Client: What is the target?

Consultant: A response regulator from a Nitrospirota bacterium, possibly just one domain of it. All structures and outcomes here come from computation, not from measured affinities.

Client: Here is the target sequence: MPWHRSCSSDCMMQGENVKRRSPTNALVIDAHSDIREVLSDMLRHEGYRVKAVGSGAEGLRQVMQDHYEVALLDIRLPDLDGPSVLRVMRELDPSLPIIVLTGYATVENTMKTRVKSAFAHLTKPYNQEEIKTILRRAVGVNRLAEKCEQVRSAAQRWQIG

And the starting binder, an 89-residue minibinder: MSGEKVVEKFLRIFEEILKIYLKEKGIDLKNPKKLKLFLRIMDMAKEKAEKKFSGKEYTEEEARKEIKKLNFEVFNEAKEMVEEDLKNN

Predicted structure:
């Protein structure tokens, strides 16, 4: 009978006790409280820390105040120019991937041009697995962009081309 | 980039944020009293940006961070001015 190794559980406990990352912060901007709640619940189940707001101006204020790794923006806000909110969010934080949520009727020509700076567009009804996949992809791209910016800024400071 | 270019970029972004907010509040700038409020807020934002940025040089990354920070501070003040105006009318 082979001897049982006693260190495997202790090694696993030590490795598991490392706090390597902050929670992934997600911002949800949608005027409808029911939709905000559904999206927030889904995101929290995926492990995100969620801030949900009911207006574009408050969404912009959140981006100005805190760092977010992904944002969901409903551009069909009744009294708000959603594409303008998207554009300003992109100017405030070019590394922030923004996923635009649209209705069927707005997928087409005029809206598509105005939202082309978004990371992805999703039309209602939303497929939960599609949203989860796009969120993981968006967060991955954001982290790569932030790492590349850190390297580029360091290279510029030391004049390394 | 010059501090003067930073002021210009800050004001362009701030004006857009302010107009988004005013539209959400149902404020129509065709109303002369509301236009006067808008212009007063823009003058306040310009004075703060000039005080902070004029006469300095910035990298693009520094400028973006400073513009974001000042926009947050000035927009919070602008919200207070709008809310006070709405209470008095």
């Amino acid at each position: 009978m082979p001897w049982h190794r006693s260190c495997s559980s202790d090694c696993m406990m030590q490795g598991e006790n490392v706090k390597r990352r902050s929670p992934t912060n997600a911002l949800v901007i949608d005027a409808h409280s029911d939709i905000r709640e559904v999206l927030s619940d889904m995101l929290r189940h995926e492990g995100y820390r969620v801030k949900a707001v009911g207006s574009g101006a408050e969404g912009l204020r959140q981006v100005m105040q805190d760092h977010y790794e992904v944002a969901l923006l409903d551009i069909r806000l009744p009294d708000l120019d959603g594409p303008s909110v998207l554009r300003v969010m992109r100017e405030l934080d070019p590394s922030l991937p923004i996923i635009v949520l649209t209705g069927y009727a707005t997928v087409e020509n005029t809206m598509k041009t105005r939202v082309k700076s978004a990371f992805a567009h999703l039309t209602k009804p939303y497929n939960q697995e599609e949203i989860k996949t796009i969120l993981r992809r968006a967060v991955g791209v954001n982290r790569l962009a932030e790492k590349c910016e850190q390297v580029r800024s360091a290279a510029q400071r030391w004049q390394i081309g | 980039m010059s501090g003067e270019k930073v002021v210009e970029k800050f004001l362009r972004i701030f004006e857009e944020i302010l107009k988004i907010y005013l539209k959400e509040k149902g404020i129509d700038l065709k109303n002369p009293k509301k236009l006067k409020l808008f212009l007063r807020i823009m003058d306040m934002a310009k004075e703060k940006a000039e005080k902070k940025f004029s006469g300095k040089e910035y990298t693009e990354e520094e400028a973006r961070k400073e513009i974001k920070k000042l926009n947050f501070e000035v927009f919070n003040e602008a919200k207070e001015m709008v809310e006070e105006d709405l209470k008095n009318n």

Where is the site?

Consultant: Mainly on the target's helical stretches from G56 to Q65 and from S84 to L92, plus nearby loops. The binder meets it with helices 1 and 3.

Client: In each round I'll compare a variant with the working design, meaning the best so far. Does the binder edit I17→A weaken binding?

Consultant: Yes, the prediction is much weaker. I17, in helix 1, rests against the target's L60, M64 and V88, and with alanine no reliable binding arrangement emerges. This design seems to need the larger side chain to cover that hydrophobic patch.

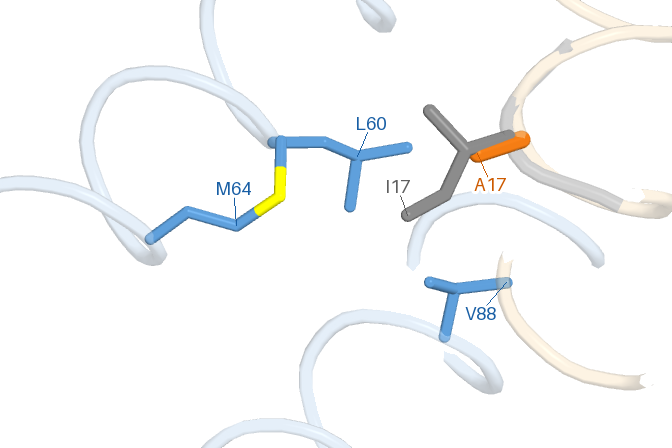
I17→A overlaid on the earlier pose near target L60, M64 and V88, with the old side chain gray, the new one orange and target residues blue. Here and below, any dashes link polar atoms that lie close in one sampled model; only those that persist from model to model count as bonds in the text.

Client: Explain what M1→P does to binding.

Consultant: It impairs predicted binding. Neither residue at the binder's tip holds a contact with the target. Elsewhere, binder I17 loses target L60, and binder K79 loses its salt bridge to target E58. Why such a distant edit does this is unclear.

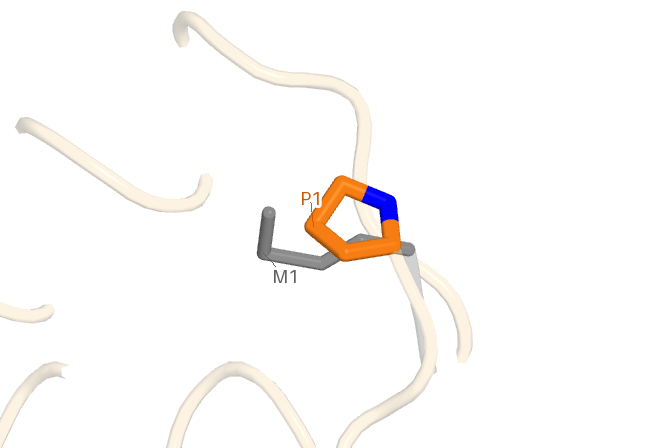
M1→P, with no target residue close enough to draw.

Client: Is it correct that I13→K + K23→Y + K68→Y + F72→W outperforms the working design?

Consultant: Incorrect; it is predicted to underperform badly, with no dependable pose. In helix 1, I13 leans on the target's E91, while K23 only grazes D79 and D81. In helix 3, K68 hydrogen-bonds to the target's V63 backbone and touches M64, and F72 covers R61, M64 and Q65. Bulkier rings may not fit there, but no single edit can be blamed.

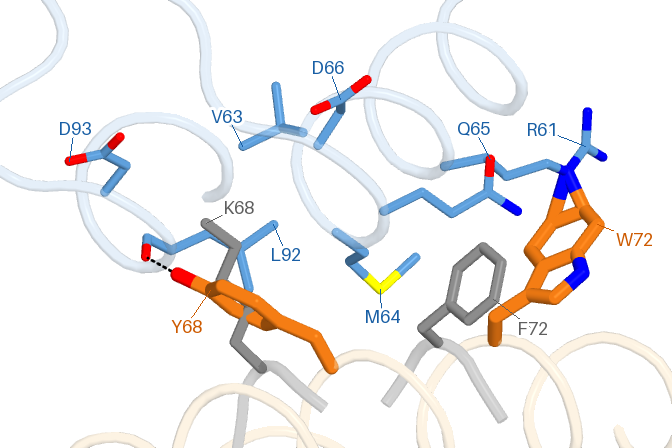
K68→Y + F72→W near target R61, V63, M64, Q65 and L92.

Client: Does F72→Q alone weaken binding?

Consultant: Yes, sharply, according to the prediction, and the binder finds no convincing placement. Polar, flexible glutamine probably cannot replace the broad nonpolar face that phenylalanine lays across the target's R61, M64 and Q65.

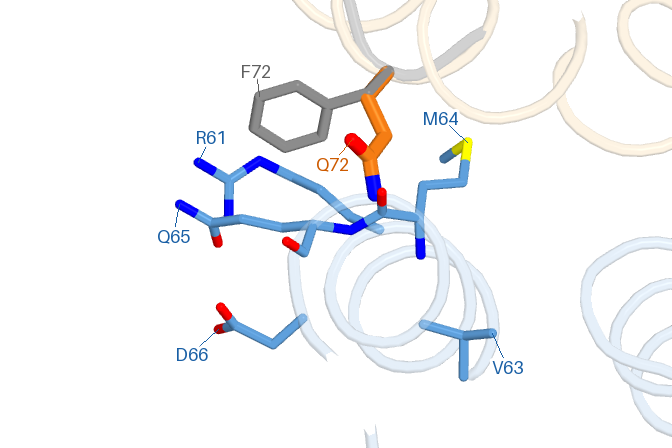
F72→Q overlaid on the earlier pose near target R61, M64 and Q65.

Client: Explain the effect of I13→E + K23→V + N71→V + F75→K.

Consultant: It greatly impairs modelled binding, leaving no trustworthy pose. In helix 3, N71 only brushes the target's M64, but F75 lies against both R61 and M64. Lysine there would bring a positive charge toward R61, just as glutamate at binder position 13 would bring a negative one toward target E91. Repulsion is plausible, though the edits aren't separated.

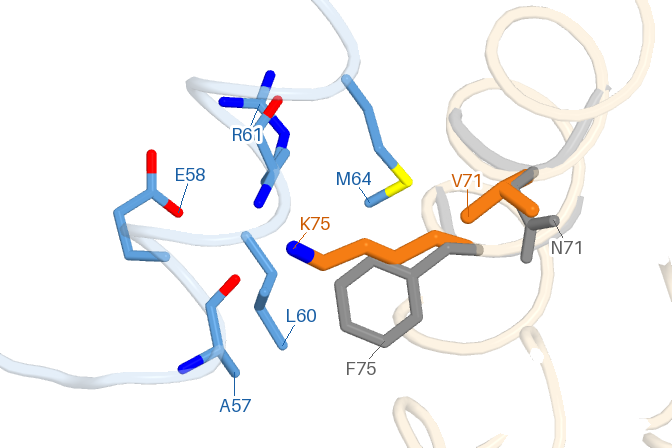
F75→K + N71→V overlaid on the earlier pose near target L60, R61 and M64.

Client: Would you say K25→Q + N71→A outperforms the working design?

Consultant: Yes, it does in the prediction, and it becomes the working design. Binder position 25, in helix 1, has no lasting target contact either way. A71 nestles against the target's M64, which asparagine only skimmed. A small nonpolar group that favors helices may suit that methionine better, but K25→Q could also contribute.

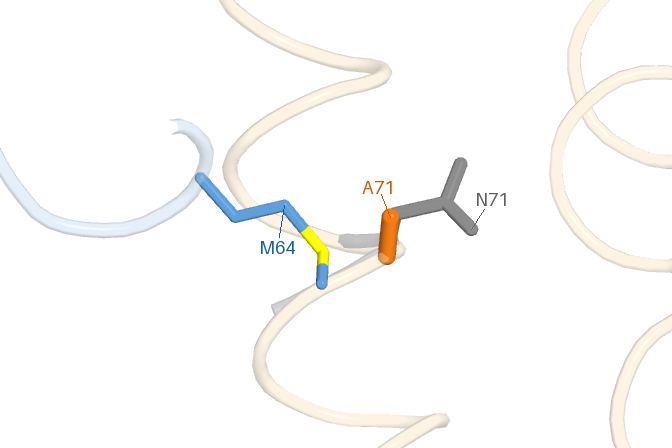
N71→A beside target M64.

Client: Does E24→K + F75→Y weaken binding?

Consultant: Yes, the expected loss is large, and no clear pose remains. Binder E24, in helix 1, hydrogen-bonds to the target's S55 and the backbone of G56 and A57. Exposed backbone NH groups at the start of a helix welcome a carboxylate, and lysine cannot accept their hydrogen bonds. Tyrosine also adds a hydroxyl to the ring facing target R61 and M64, so either edit may matter.

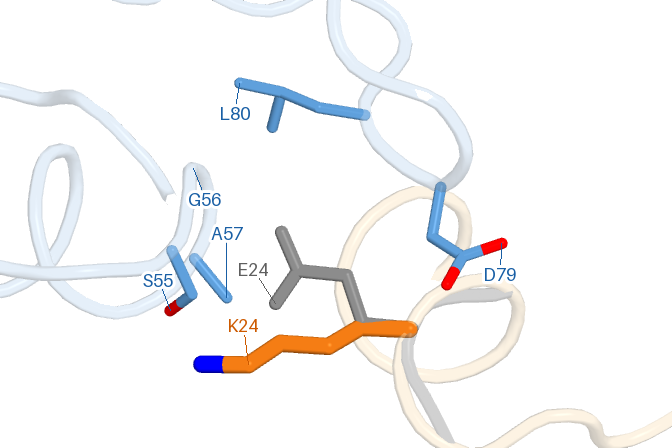
E24→K overlaid on the earlier pose near target S55, G56 and A57.

Client: Explain what K68→V does.

Consultant: It severely impairs predicted binding, and the pose becomes uncertain. Binder K68 runs along the target's M64 and L92 and hydrogen-bonds to the V63 backbone. Valine is nonpolar like the lysine stem, but presumably lacks the necessary reach, and its side chain cannot donate that bond.

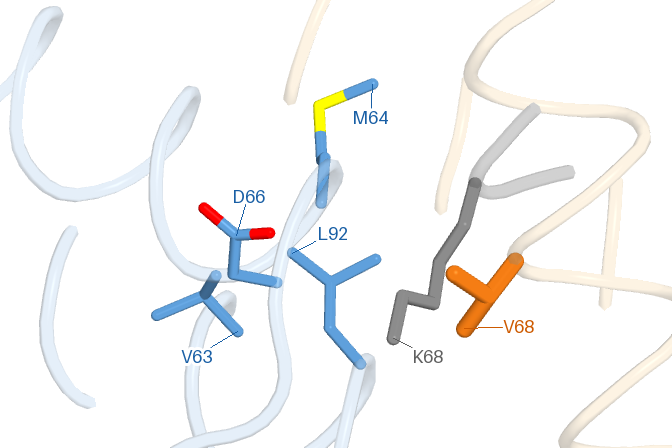
K68→V near target V63, M64, D66 and L92.

Client: Is it correct that Y21→H + E24→I beats the working design?

Consultant: Incorrect; it is computed to fall far behind, without a credible pose. Y21, in helix 1, sits against the target's A57, and histidine offers a smaller, more polar ring. Isoleucine cannot make E24's hydrogen bonds to target S55, G56 and A57. Both edits disturb the same corner, so their shares are unknown.

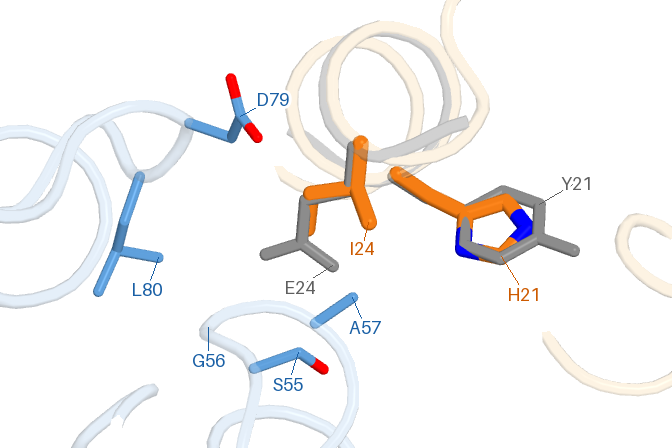
E24→I + Y21→H overlaid on the earlier pose near target S55, G56 and A57.

Client: Does K9→T + E16→I + E24→D + F75→I weaken binding?

Consultant: Yes, heavily, and the prediction settles on no firm pose. In helix 1, K9 hardly reaches the target's E91, whereas E16 forms a salt bridge with R87 and touches V88. Isoleucine cannot keep that bridge, aspartate may be too short for E24's hydrogen bonds, and F75's ring is gone too. Any of these could contribute.

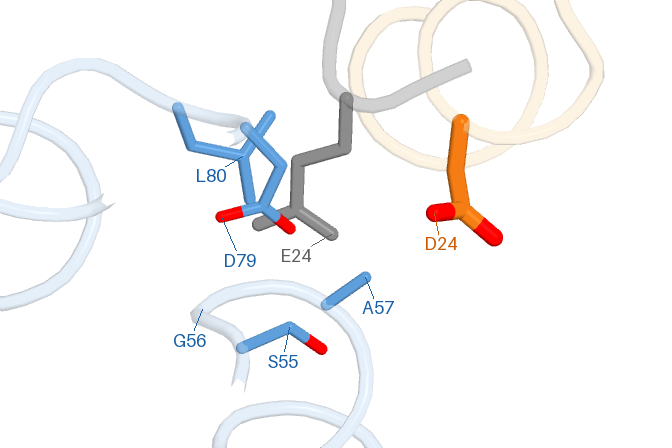
E24→D near target S55, G56 and A57.

Client: Explain how R64→T affects binding.

Consultant: It impairs predicted binding. The binder's R64, in helix 3, lies against the target's P94, while threonine makes only glancing contact with E91, L92 and P94. In this design, the shorter side chain seems to give up useful surface at the rim.

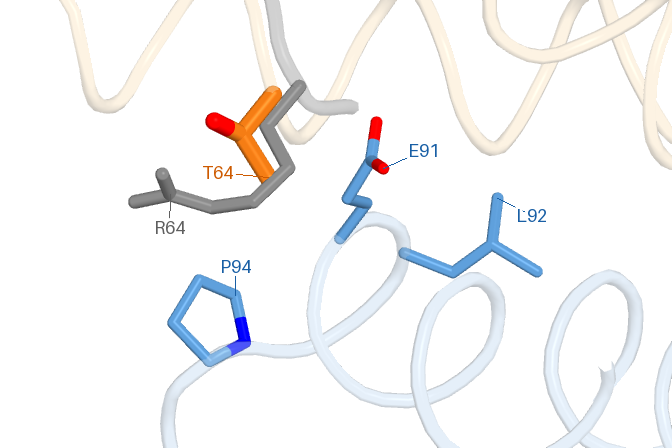
R64→T near target E91, L92 and P94.

Client: Is it fair to say E15→K outperforms the working design?

Consultant: It is; predicted binding improves, and the edit is carried forward. Neither residue at this helix 1 position keeps a contact with the target, so contacts don't explain the gain. Reversing the charge might alter long-range electrostatics or the binder's own stability.

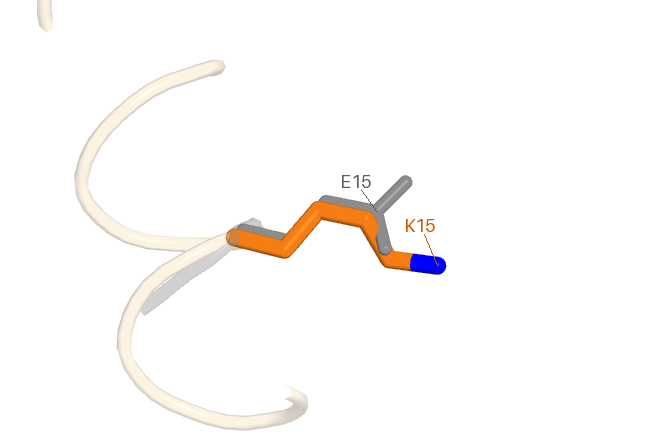
E15→K, with no target residue close enough to draw.

Client: Does I17→A + E61→A + R64→T + K79→I weaken binding?

Consultant: No, it is predicted to strengthen it, giving a new working design. A17 only lightly meets the target's L60, M64 and V88, and T64 skims L92 and P94. Binder position 61, in helix 3, stays out of contact. Farther along that helix, I79 grazes target R61, removing a positive charge that sat close to it.

Elsewhere, binder I13 gains target L92, binder K68 forms a salt bridge with target D93, and binder N76 hydrogen-bonds to target R61, while binder I20 loses target A57. I17→A and R64→T each hurt alone in earlier designs, so context matters. Less repulsion and a small shift in seating may compensate, but no edit can take sole credit.

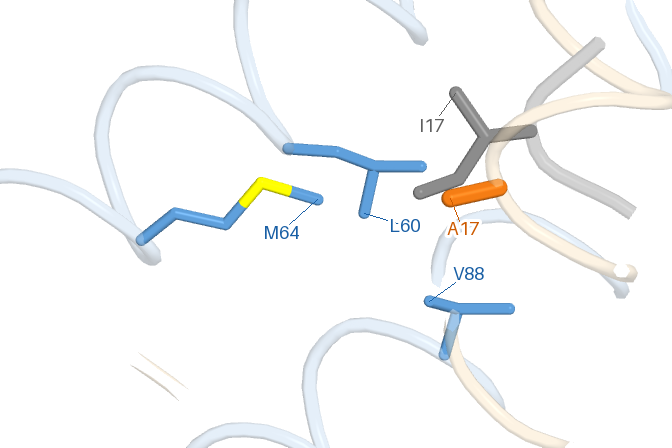
I17→A near target L60, M64 and V88.

Client: Explain what M1→P + K9→R does.

Consultant: It leaves predicted binding about the same, so the working design stays. Neither binder position has a steady target contact before or after. The earlier cost of M1→P doesn't show in this combination, for no evident reason.

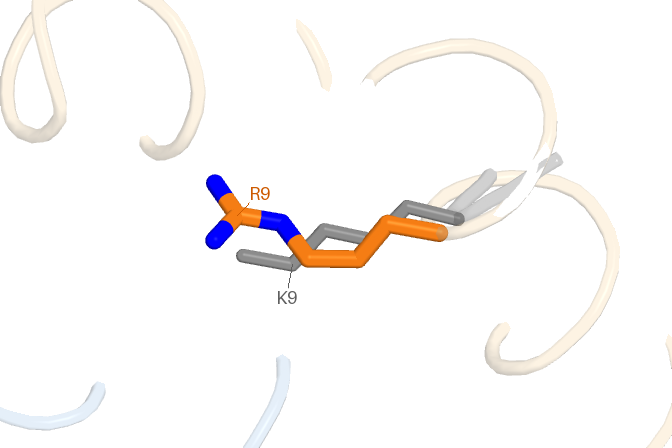
K9→R, with no target residue close enough to draw.

Client: Is it correct that I13→V + E16→I + A71→S + F75→H outperforms the working design?

Consultant: Incorrect; it underperforms by a wide margin in the prediction. V13 still meets the target's E91 and L92, and S71 still meets M64. But I16 trades the salt bridge with target R87 for simple contact with R87 and V88, and H75 keeps target M64 while losing R61. Binder K68 also loses target L92 and D93.

New contacts, from binder K9, I20 and T64 to target E91, A57 and P94 respectively, apparently don't compensate. The lost bridges and weaker cover of R61 are likely factors, though none is isolated.

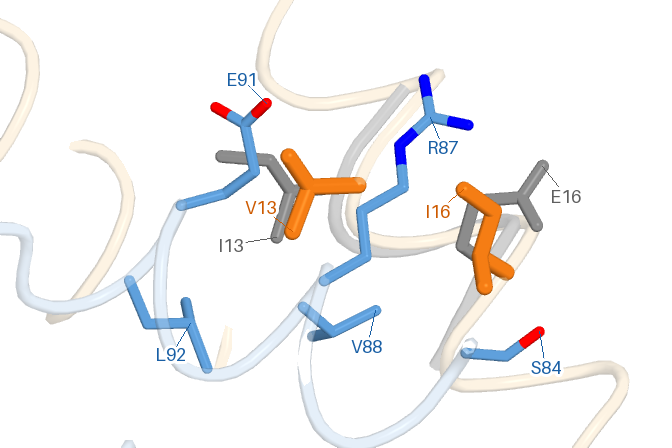
I13→V + E16→I near target R87, V88, E91 and L92.

Client: Does V7→I + K9→R weaken binding?

Consultant: No, predicted binding looks unaffected, and the working design is unchanged. Both are conservative swaps in helix 1, with no persistent target contact before or after.

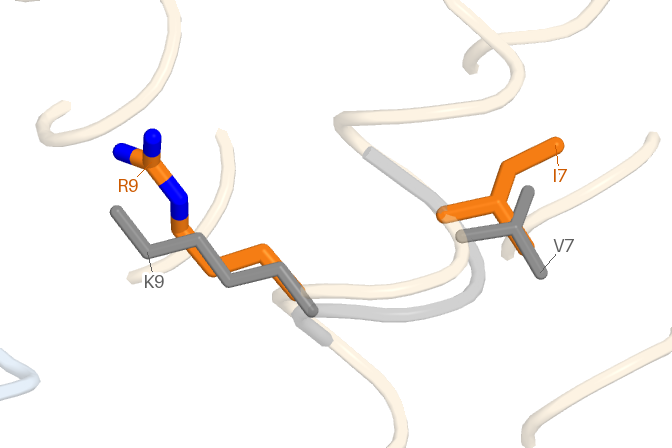
V7→I + K9→R, with no target residue close enough to draw.

Client: Which design is best overall?

Consultant: The one carrying E15→K + I17→A + K25→Q + E61→A + R64→T + N71→A + K79→I. It is predicted to bind far better than the start, with a confidently modelled interface.

Its sequence is: MSGEKVVEKFLRIFKEALKIYLKEQGIDLKNPKKLKLFLRIMDMAKEKAEKKFSGKEYTEAEATKEIKKLAFEVFNEAIEMVEEDLKNN

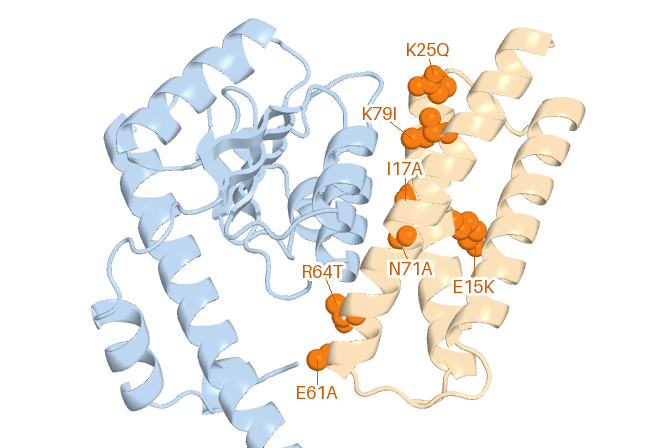
The whole final complex, with the target pale blue, the binder pale orange and side chains that differ from the start as orange spheres.

Client: So what does this target want from a binder?

Consultant: The predictions favor nonpolar cover around the target's M64, supplied by binder F72, F75 and a small A71. Binder I13, I20 and Y21 extend that cover to target L92, L60, V85 and A57.

Around it, they favor well-matched polar partners: binder E24 for target S55 and the G56 and A57 backbone, E16 for target R87, R12 for target E91, and N76 for target R61. Binder K68 offers both a long stem for target M64 and L92 and a charged tip for the V63 backbone and D93.

Single edits argue most clearly against glutamine at binder position 72 and valine at 68. Replacing E24, E16, F75 or I13 also looks risky, as does positive charge near target R61, though that evidence comes from combined edits. Small residues at binder positions 17 and 64 are favored only alongside other changes, so judge them in context.